Client: The target is a DUF559 domain-containing protein from Betaproteobacteria: MQRISPQSRNFSRQLRSKMTDAESHLWRRLRGRQIDGLKFRRQHPVGKFILDFACIEVKLAIEVHGGQHGELLTSDRTRTEWLEQQGWKILRFWNNEVLQNTGDVVEQIHRTITVSLNLNTPSP

The starting nanobody, numbered sequentially along its chain, is: QVQLQESGGGLVQAGGSLRLSCAASGTISLLDRMGWYRQAPGKEREFVATILGTSITAYADSVKGRFTISRDNAKNTVYLQMNSLKPEDTAVYYCAVWRASYYNPGDDYEYWGQGTQVTVSS

A model of the two together, with the target as the first chain:
């Protein structure tokens, strides 16, 4: 029996019409220049890749994975190196991290901007 | 640049506990992700747990509820508290660090320790 499963079809529909729950949780904290006045965009293309969220001004990409644990360690190395060579920094979270730890995820994004990208250096 | 040294492995009976430690020889920031993987003989290395910051954690289903990852960033150290150990937890446990995503010539993105053996007898 061929299964175009409800899970497979539902995933396609989510990609075409709306974000996952985790992506929605995070977007509500990124949109409207809420992080240091920076503009974030959704599904931003760079070369042959699509970034889940991107801030072009500082070239920060944020990716939220629904996949297996190994994807962060092995499957994306070539992609990561290529994007870094183009000047992008990439910060990755799993869906459950975003859903269960949204505030900490937002703080980690802010910390990455402040510490790694030297944006908004504090005045003495 | 970063060297990782695991410790705390050993032989323990089923139902017992062990605490693994992994000390890093360089400065590790809360921007860096740290984690534990394991490899049993004849099997592929598999994910156990990761931590980002002090509280953004994830676990493999097979260890959830039994293992706890934590870190003490002042000591550049990550821990794995392993409770209710089972024979299937027998493996070499590897510590790993993934550097925050940013351009810095000379840095690597990924560092691994040499591993520590955990053996759980029935």
């Amino acid at each position: 029996m061929q299964r175009i499963s409800p899970q497979s079809r539902n995933f396609s529909r989510q990609l075409r019409s709306k974000m996952t729950d985790a992506e929605s949780h995070l977007w509500r904290r990124l949109r409207g220049r809420q992080i240091d006045g920076l503009k974030f965009r959704r599904q931003h293309p760079v070369g042959k890749f699509i970034l889940d969220f991107a801030c072009i001004e500082v070239k920060l990409a944020i990716e939220v994975h629904g996949g297996q644990h190994g994807e962060l360690l092995t499957s994306d190395r070539t992609r990561t190196e290529w994007l870094e060579q183009q000047g992008w920094k990439i910060l990755r979270f799993w869906n459950n991290e975003v859903l269960q730890n949204t505030g900490d995820v937002v703080e980690q994004i802010h910390r990455t901007i402040t510490v790694s990208l030297n944006l908004n250096t504090p005045s003495p | 640049q970063v060297q990782l040294q695991e410790s705390g492995g050993g032989l323990v009976q089923a139902g017992g506990s062990l605490r693994l430690s992994c000390a890093a020889s360089g400065t590790i920031s809360l921007l860096d992700r740290m984690g534990w993987y394991r490899q049993a003989p004849g099997k592929e290395r598999e994910f156990v747990a990761t931590i980002l910051g002090t509280s953004i954690t994830a676990y493999a289903d097979s260890v959830k509820g039994r293992f706890t990852i934590s870190r003490d960033n002042a000591k550049n150290t990550v821990y794995l508290q392993m409770n209710s150990l089972k024979p299937e937890d027998t493996a070499v446990y590897y510590c790993a660090v993934w550097r925050a995503s940013y351009y810095n010539p000379g840095d690597d993105y990924e560092y691994w320790g040499q591993g520590t053996q955990v053996t759980v007898s029935s």

Consultant: All structures and binding outcomes here are computational estimates, and none has been measured.

Client: If L30P/I56P were the only difference from the starting design, would predicted binding stay the same?

Consultant: No, it would fall sharply. The binder's Leu30, in CDR1, packs against target Arg111 and makes a backbone hydrogen bond to Gln108. Its Ile56, in CDR2, rests against target Glu97, Asp104, Val105 and Gln108. With the prolines, no reliable complex emerges. Proline restricts the backbone and lacks an amide hydrogen, so either change could disrupt its loop.

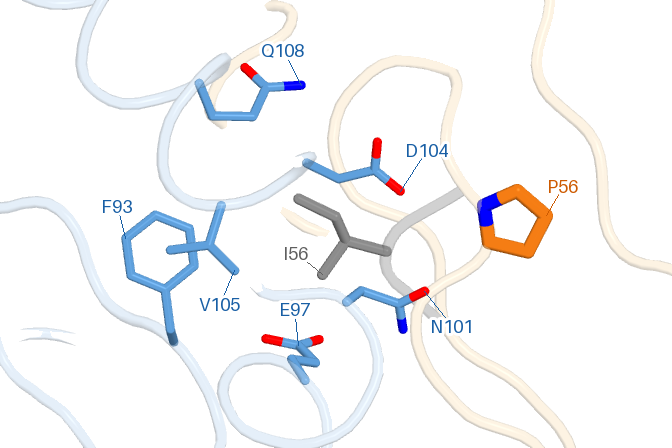
I56P is shown near target Glu97, Val105 and Gln108, with the old side chain gray, the new one orange and target residues blue. The close-ups each come from a single predicted structure, whose polar contacts are dashed; a bond that most other predictions lack is treated as absent in the text.

Client: Does A100L help or hurt predicted binding?

Consultant: It helps. Ala100, in the binder's CDR3, has no lasting contact, whereas leucine reaches target Leu91, probably burying more hydrophobic surface. The binder's Tyr109 also gains contact with target Thr80. This candidate becomes the best design so far.

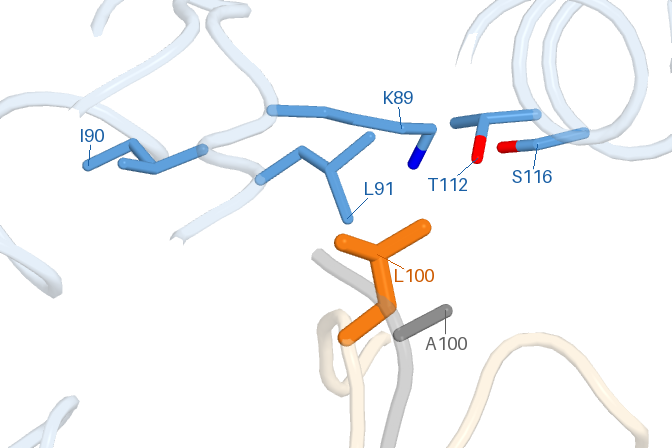
A100L is shown near target Lys89, Ile90 and Leu91.

Client: Is the R33K/A58F candidate expected to hold the target more tightly?

Consultant: Seemingly not; its grip loosens greatly. The binder's Arg33, in CDR1, forms a salt bridge with target Glu97 and a hydrogen bond to the Arg92 backbone. Its Ala58, in CDR2, lies against target Trp94 and Glu97. The candidate has no dependable placement. Lysine may be unable to serve both partners, or phenylalanine may crowd its neighbors.

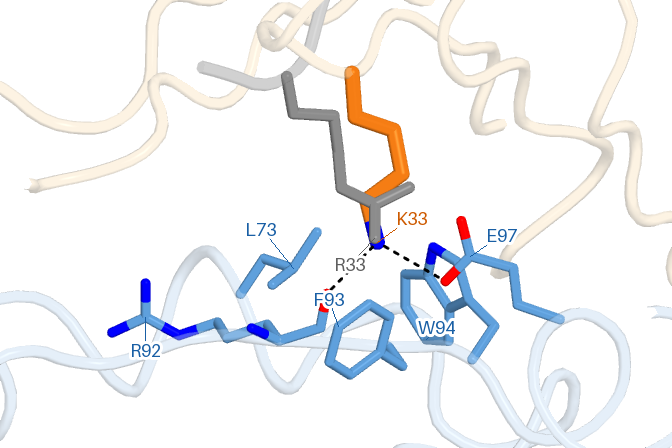
R33K is shown near target Arg92, Trp94 and Glu97.

Client: Does L52K/L100F compromise predicted recognition of the target?

Consultant: Yes, severely. The binder's Leu52, in CDR2, sits against target Phe93 and Gln108, and its Leu100 against Leu91. Replacing both leaves the binding arrangement uncertain. A charge beside Phe93 could be costly, as could a rigid ring beside Leu91, but their effects cannot be separated.

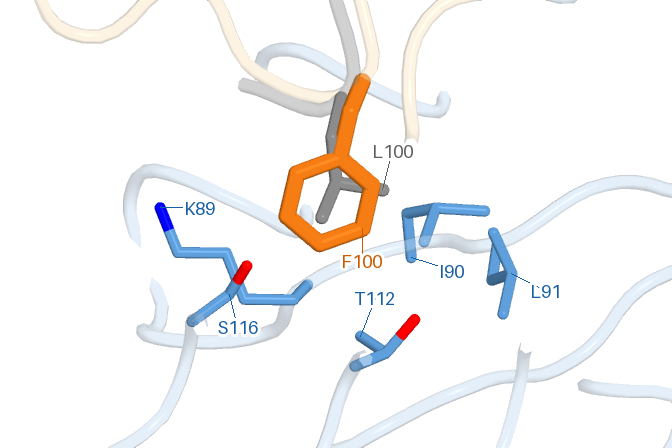
L100F is shown near target Ile90, Leu91 and Thr112.

Client: True or false: relative to the best design so far, I56T would favor binding.

Consultant: False; it is predicted to disfavor binding strongly. The binder's Ile56 now touches target Phe93 as well as Glu97, Asp104, Val105 and Gln108. Threonine keeps the branched shape but is smaller and polar, and no convincing complex forms. That suggests this spot needs nonpolar bulk.

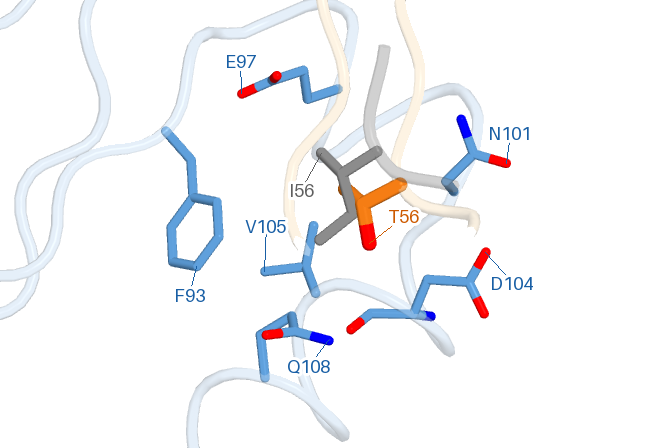
I56T is shown near target Phe93, Val105 and Gln108.

Client: With L100R as the only difference, would modelled binding stay the same?

Consultant: No, it would drop steeply. The binder's Leu100 has a hydrophobic partner in target Leu91, and with arginine the binder finds no reliable position. A long, charged side chain probably suits that surface poorly, especially near the target's positive Lys89.

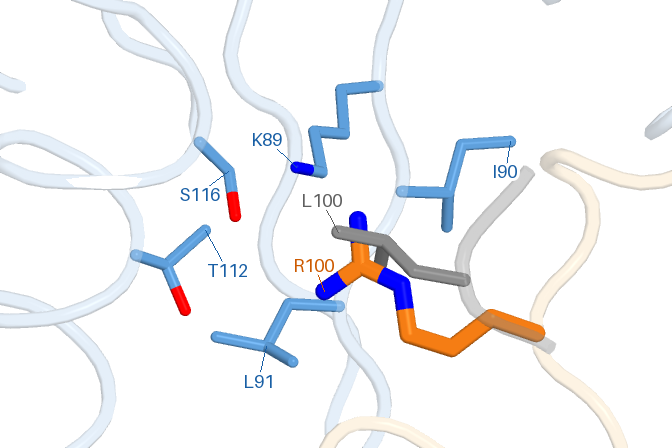
L100R is shown near target Lys89 and Leu91.

Client: Say whether L31Y hurts or helps predicted binding.

Consultant: It hurts badly. The binder's Leu31, in CDR1, nestles against Arg111, Thr112 and Val115 on a target helix. Tyrosine yields no trustworthy complex, perhaps because its long, flat ring cannot fit where leucine does.

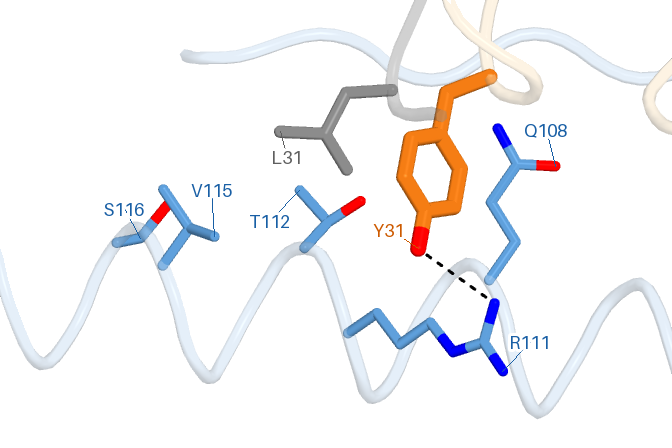
L31Y is shown near target Arg111, Thr112 and Val115.

Client: Does the L31A/I56V candidate grip more tightly in the predictions?

Consultant: Seemingly not; it grips far more loosely. Both changes trim the binder's hydrophobic side chains, one facing target Arg111, Thr112 and Val115, the other the patch around Phe93 and Val105. No clear binding mode remains. Poorer filling is a plausible cause, though either change could be responsible.

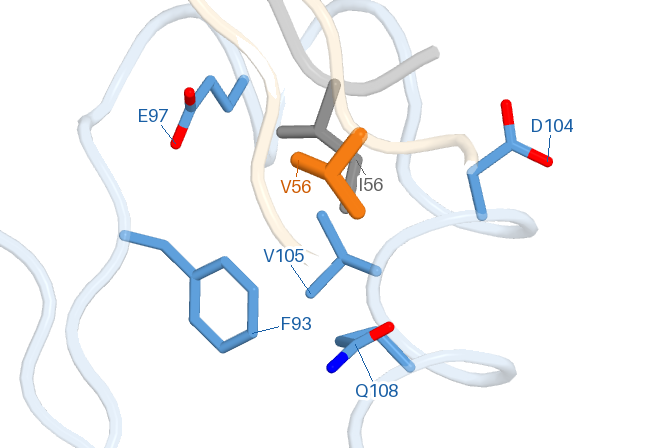
I56V is shown near target Phe93, Val105 and Gln108.

Client: Is L52M/I56V predicted to compromise recognition?

Consultant: Yes, greatly. The binder's Met52 and Val56 retain most of the old CDR2 contacts, but both lose target Gln108. The binder shifts, its Leu30 and Leu31 leave target Arg111, and Leu30 loses its hydrogen bond to Gln108. New contacts, including binder Tyr37 with target His69 and binder Thr57 with target Asn101, do not compensate. Exact shape seems to matter, even among hydrophobic residues.

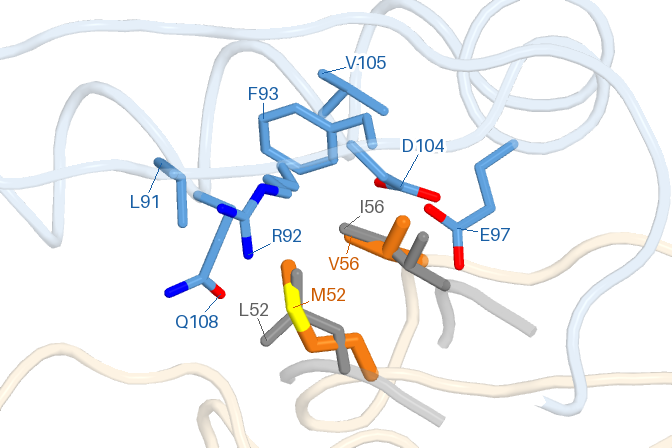
L52M/I56V is shown near target Phe93, Val105 and Gln108.

Client: True or false: Y102N/Y109F would favor predicted binding.

Consultant: True. In the binder's CDR3, Tyr102 only grazes target Glu84, while Asn102 makes a backbone hydrogen bond to it. However, Phe109 gives up tyrosine's packing against target Thr80, Glu81 and Glu84 and its hydrogen bond to Glu84. Binder Ile56 also loses target Phe93, and binder Ala58 its packing on Glu97. The contacts do not readily explain the gain, but both changes enter the best design so far.

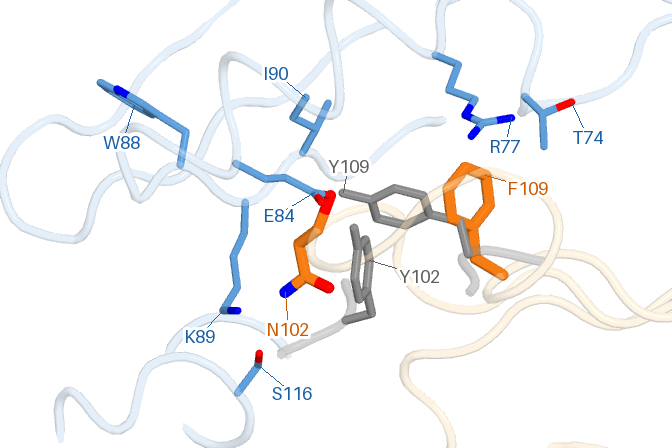
Y102N/Y109F is shown near target Arg77, Glu84 and Lys89.

Client: If L31N/Y103I were the only difference from that design, would predicted binding hold steady?

Consultant: No, it would decrease greatly. The binder's Asn31 hydrogen-bonds to target Gln108 in place of leucine's packing along the helix. In CDR3, Ile103 merely brushes target Glu84, losing tyrosine's hydrogen bond to Lys89. Binder Leu30 loses its contacts and Leu52 leaves target Gln108, although Phe109 gains target Arg77. The new hydrogen bond seems poor compensation for so much lost packing.

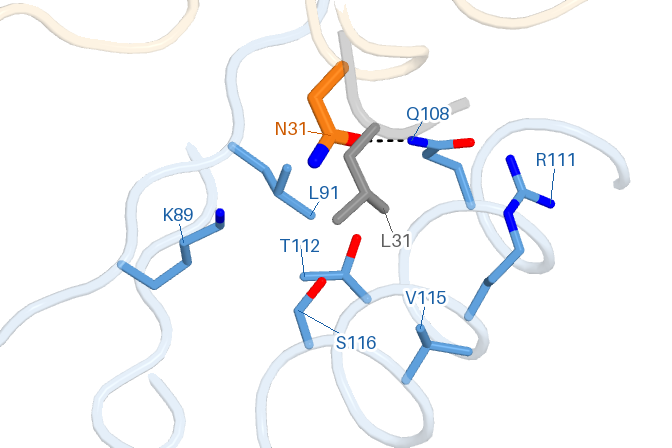
L31N is shown near target Gln108, Arg111 and Val115.

Client: Would you expect T50A/L100F to help or hurt binding?

Consultant: To hurt it substantially. The binder's Thr50, in CDR2, leans on target Trp94, and its Leu100 on Leu91. The candidate has no well-defined placement. Phe100 again accompanies a large loss, hinting at a poor fit, but it never appears alone, and shrinking Thr50 may also matter.

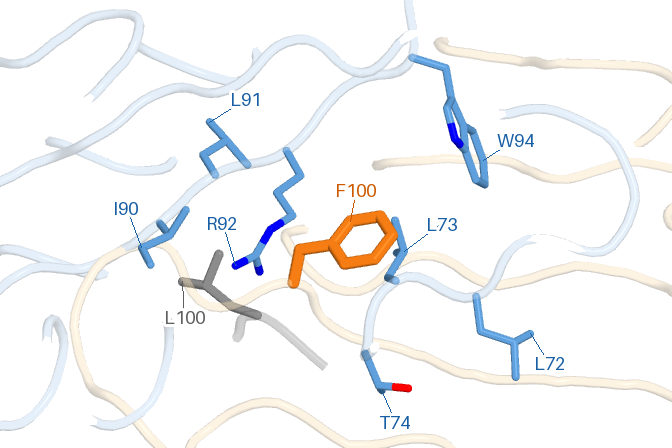
L100F is shown near target Ile90 and Leu91, with the candidate laid onto the earlier design's pose.

Client: Does the W98I candidate hold on more tightly in the model?

Consultant: Seemingly not; its grip loosens. Trp98, in the binder's CDR3, packs against target Leu73, while isoleucine touches Leu72 instead. The contact stays hydrophobic, but the broad tryptophan ring may cover this surface better.

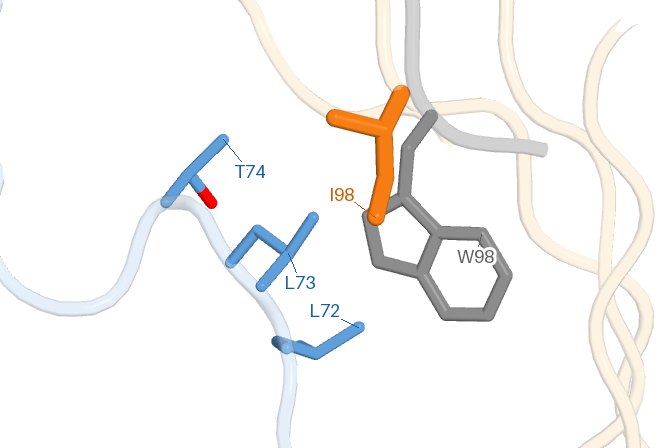
W98I is shown near target Leu72 and Leu73.

Client: Does L31T/G106E compromise computed recognition?

Consultant: Yes, heavily. The binder's Leu31 packs against target Arg111, Thr112 and Val115, while its Gly106, in CDR3, has no persistent contact. The candidate gives no credible complex. Threonine may cover the helix poorly, but the glutamate could also be responsible.

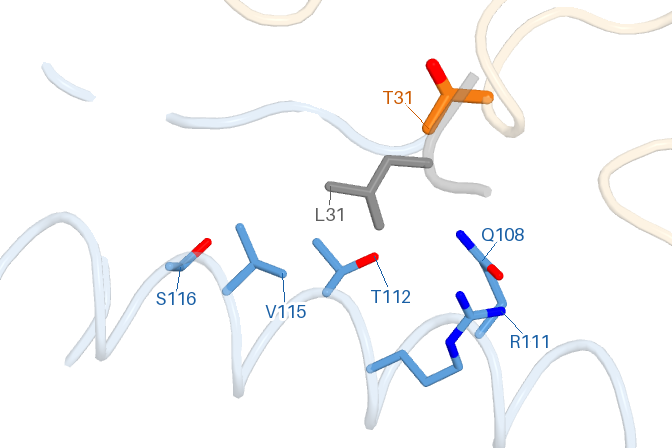
L31T is shown near target Arg111, Thr112 and Val115.

Client: True or false: G53T would favor binding in the predictions.

Consultant: False; it would strongly disfavor it. Gly53, in the binder's CDR2, skims target Gln108 and Arg111, and threonine skims only Gln108. The binder moves, its Leu30 and Leu31 lose target Arg111, and Leu30's hydrogen bond breaks. Its Leu31 gains target Gln108 and its Trp98 gains Trp94, without making up the loss. Glycine may allow a close approach or loop shape that threonine prevents.

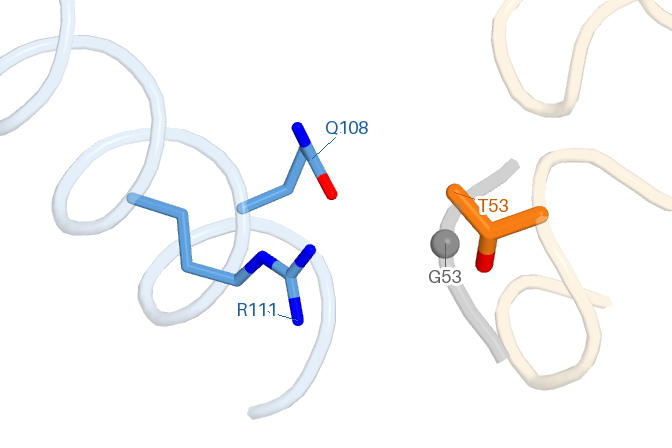
G53T is shown near target Gln108 and Arg111.

Client: With G106E alone, would predicted binding stay the same?

Consultant: No, it would fall sharply, leaving no reliable complex. The binder's Gly106 has no steady contact to lose, so contacts do not explain this; CDR3 may need glycine's backbone freedom. Since this change is enough by itself, the L31T/G106E result says little about Thr31.

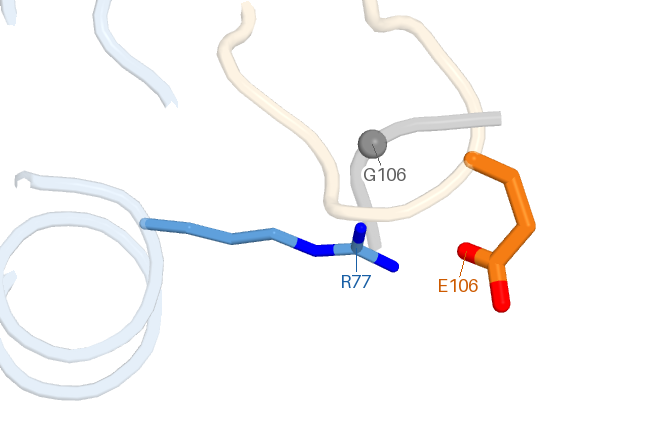
G106E is shown near target Arg77.

Client: Say whether A58S/F109W hurts or helps predicted binding.

Consultant: It helps. The binder's Ala58 only just reaches target Asn96 and Glu97, whereas Ser58 hydrogen-bonds to both and to His69, also packing against His69 and Glu97. Where binder Phe109 has no stable contact, Trp109 lies against target Thr80, Glu81 and Glu84 and hydrogen-bonds to Glu84. Both add a donor beside an acidic residue, though neither can be credited alone. Both are kept.

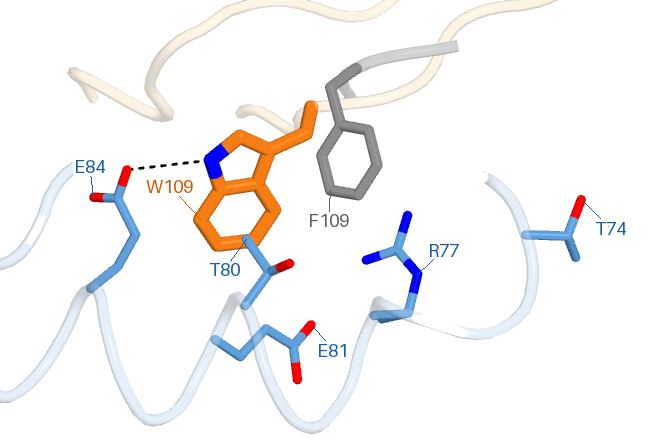
F109W is shown near target Thr80, Glu81 and Glu84.

Client: Which design is best overall?

Consultant: That candidate, which carries A58S/A100L/Y102N/Y109W relative to the start. It is predicted to bind far better, with a confidently modelled interface. Its sequence is: QVQLQESGGGLVQAGGSLRLSCAASGTISLLDRMGWYRQAPGKEREFVATILGTSITSYADSVKGRFTISRDNAKNTVYLQMNSLKPEDTAVYYCAVWRLSNYNPGDDWEYWGQGTQVTVSS

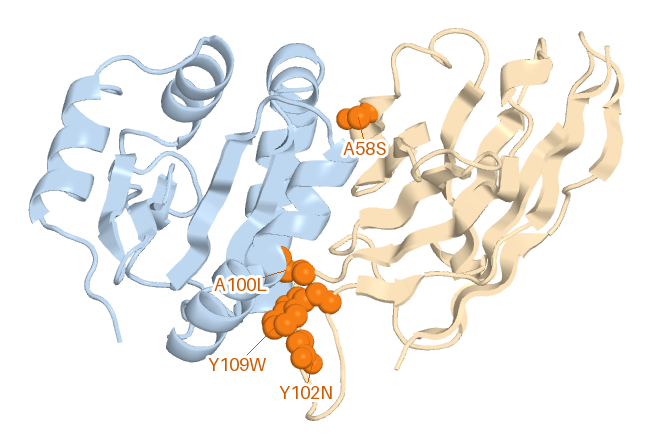
The whole final complex is shown with the target pale blue, the binder pale orange and side chains that differ from the start as orange spheres.

Client: What does this target want from a binder?

Consultant: The predictions favor closely fitted hydrophobic side chains: binder Leu30 and Leu31 along the target helix bearing Arg111 and Val115, Leu52 against Phe93 and Gln108, Ile56 against Val105 and its neighbors, and Leu100 against Leu91. They also prefer tryptophan to isoleucine at binder position 98.

Polar contacts complete the favored interface. Binder Arg33 pairs with target Glu97 and binder Asp108 with target Arg77, while binder Ser55 and Ser101 hydrogen-bond to target Asp104 and Lys89. A small hydroxyl at binder position 58 and a large aromatic donor at 109 are favored together, alongside the retained Asn102.

The predictions favor keeping the binder's Gly53 and Gly106, and avoiding tyrosine at 31, threonine at 56 and arginine at 100. Candidates that loosen CDR1's hold on target Gln108 and Arg111 fare much worse, even when they gain contacts elsewhere.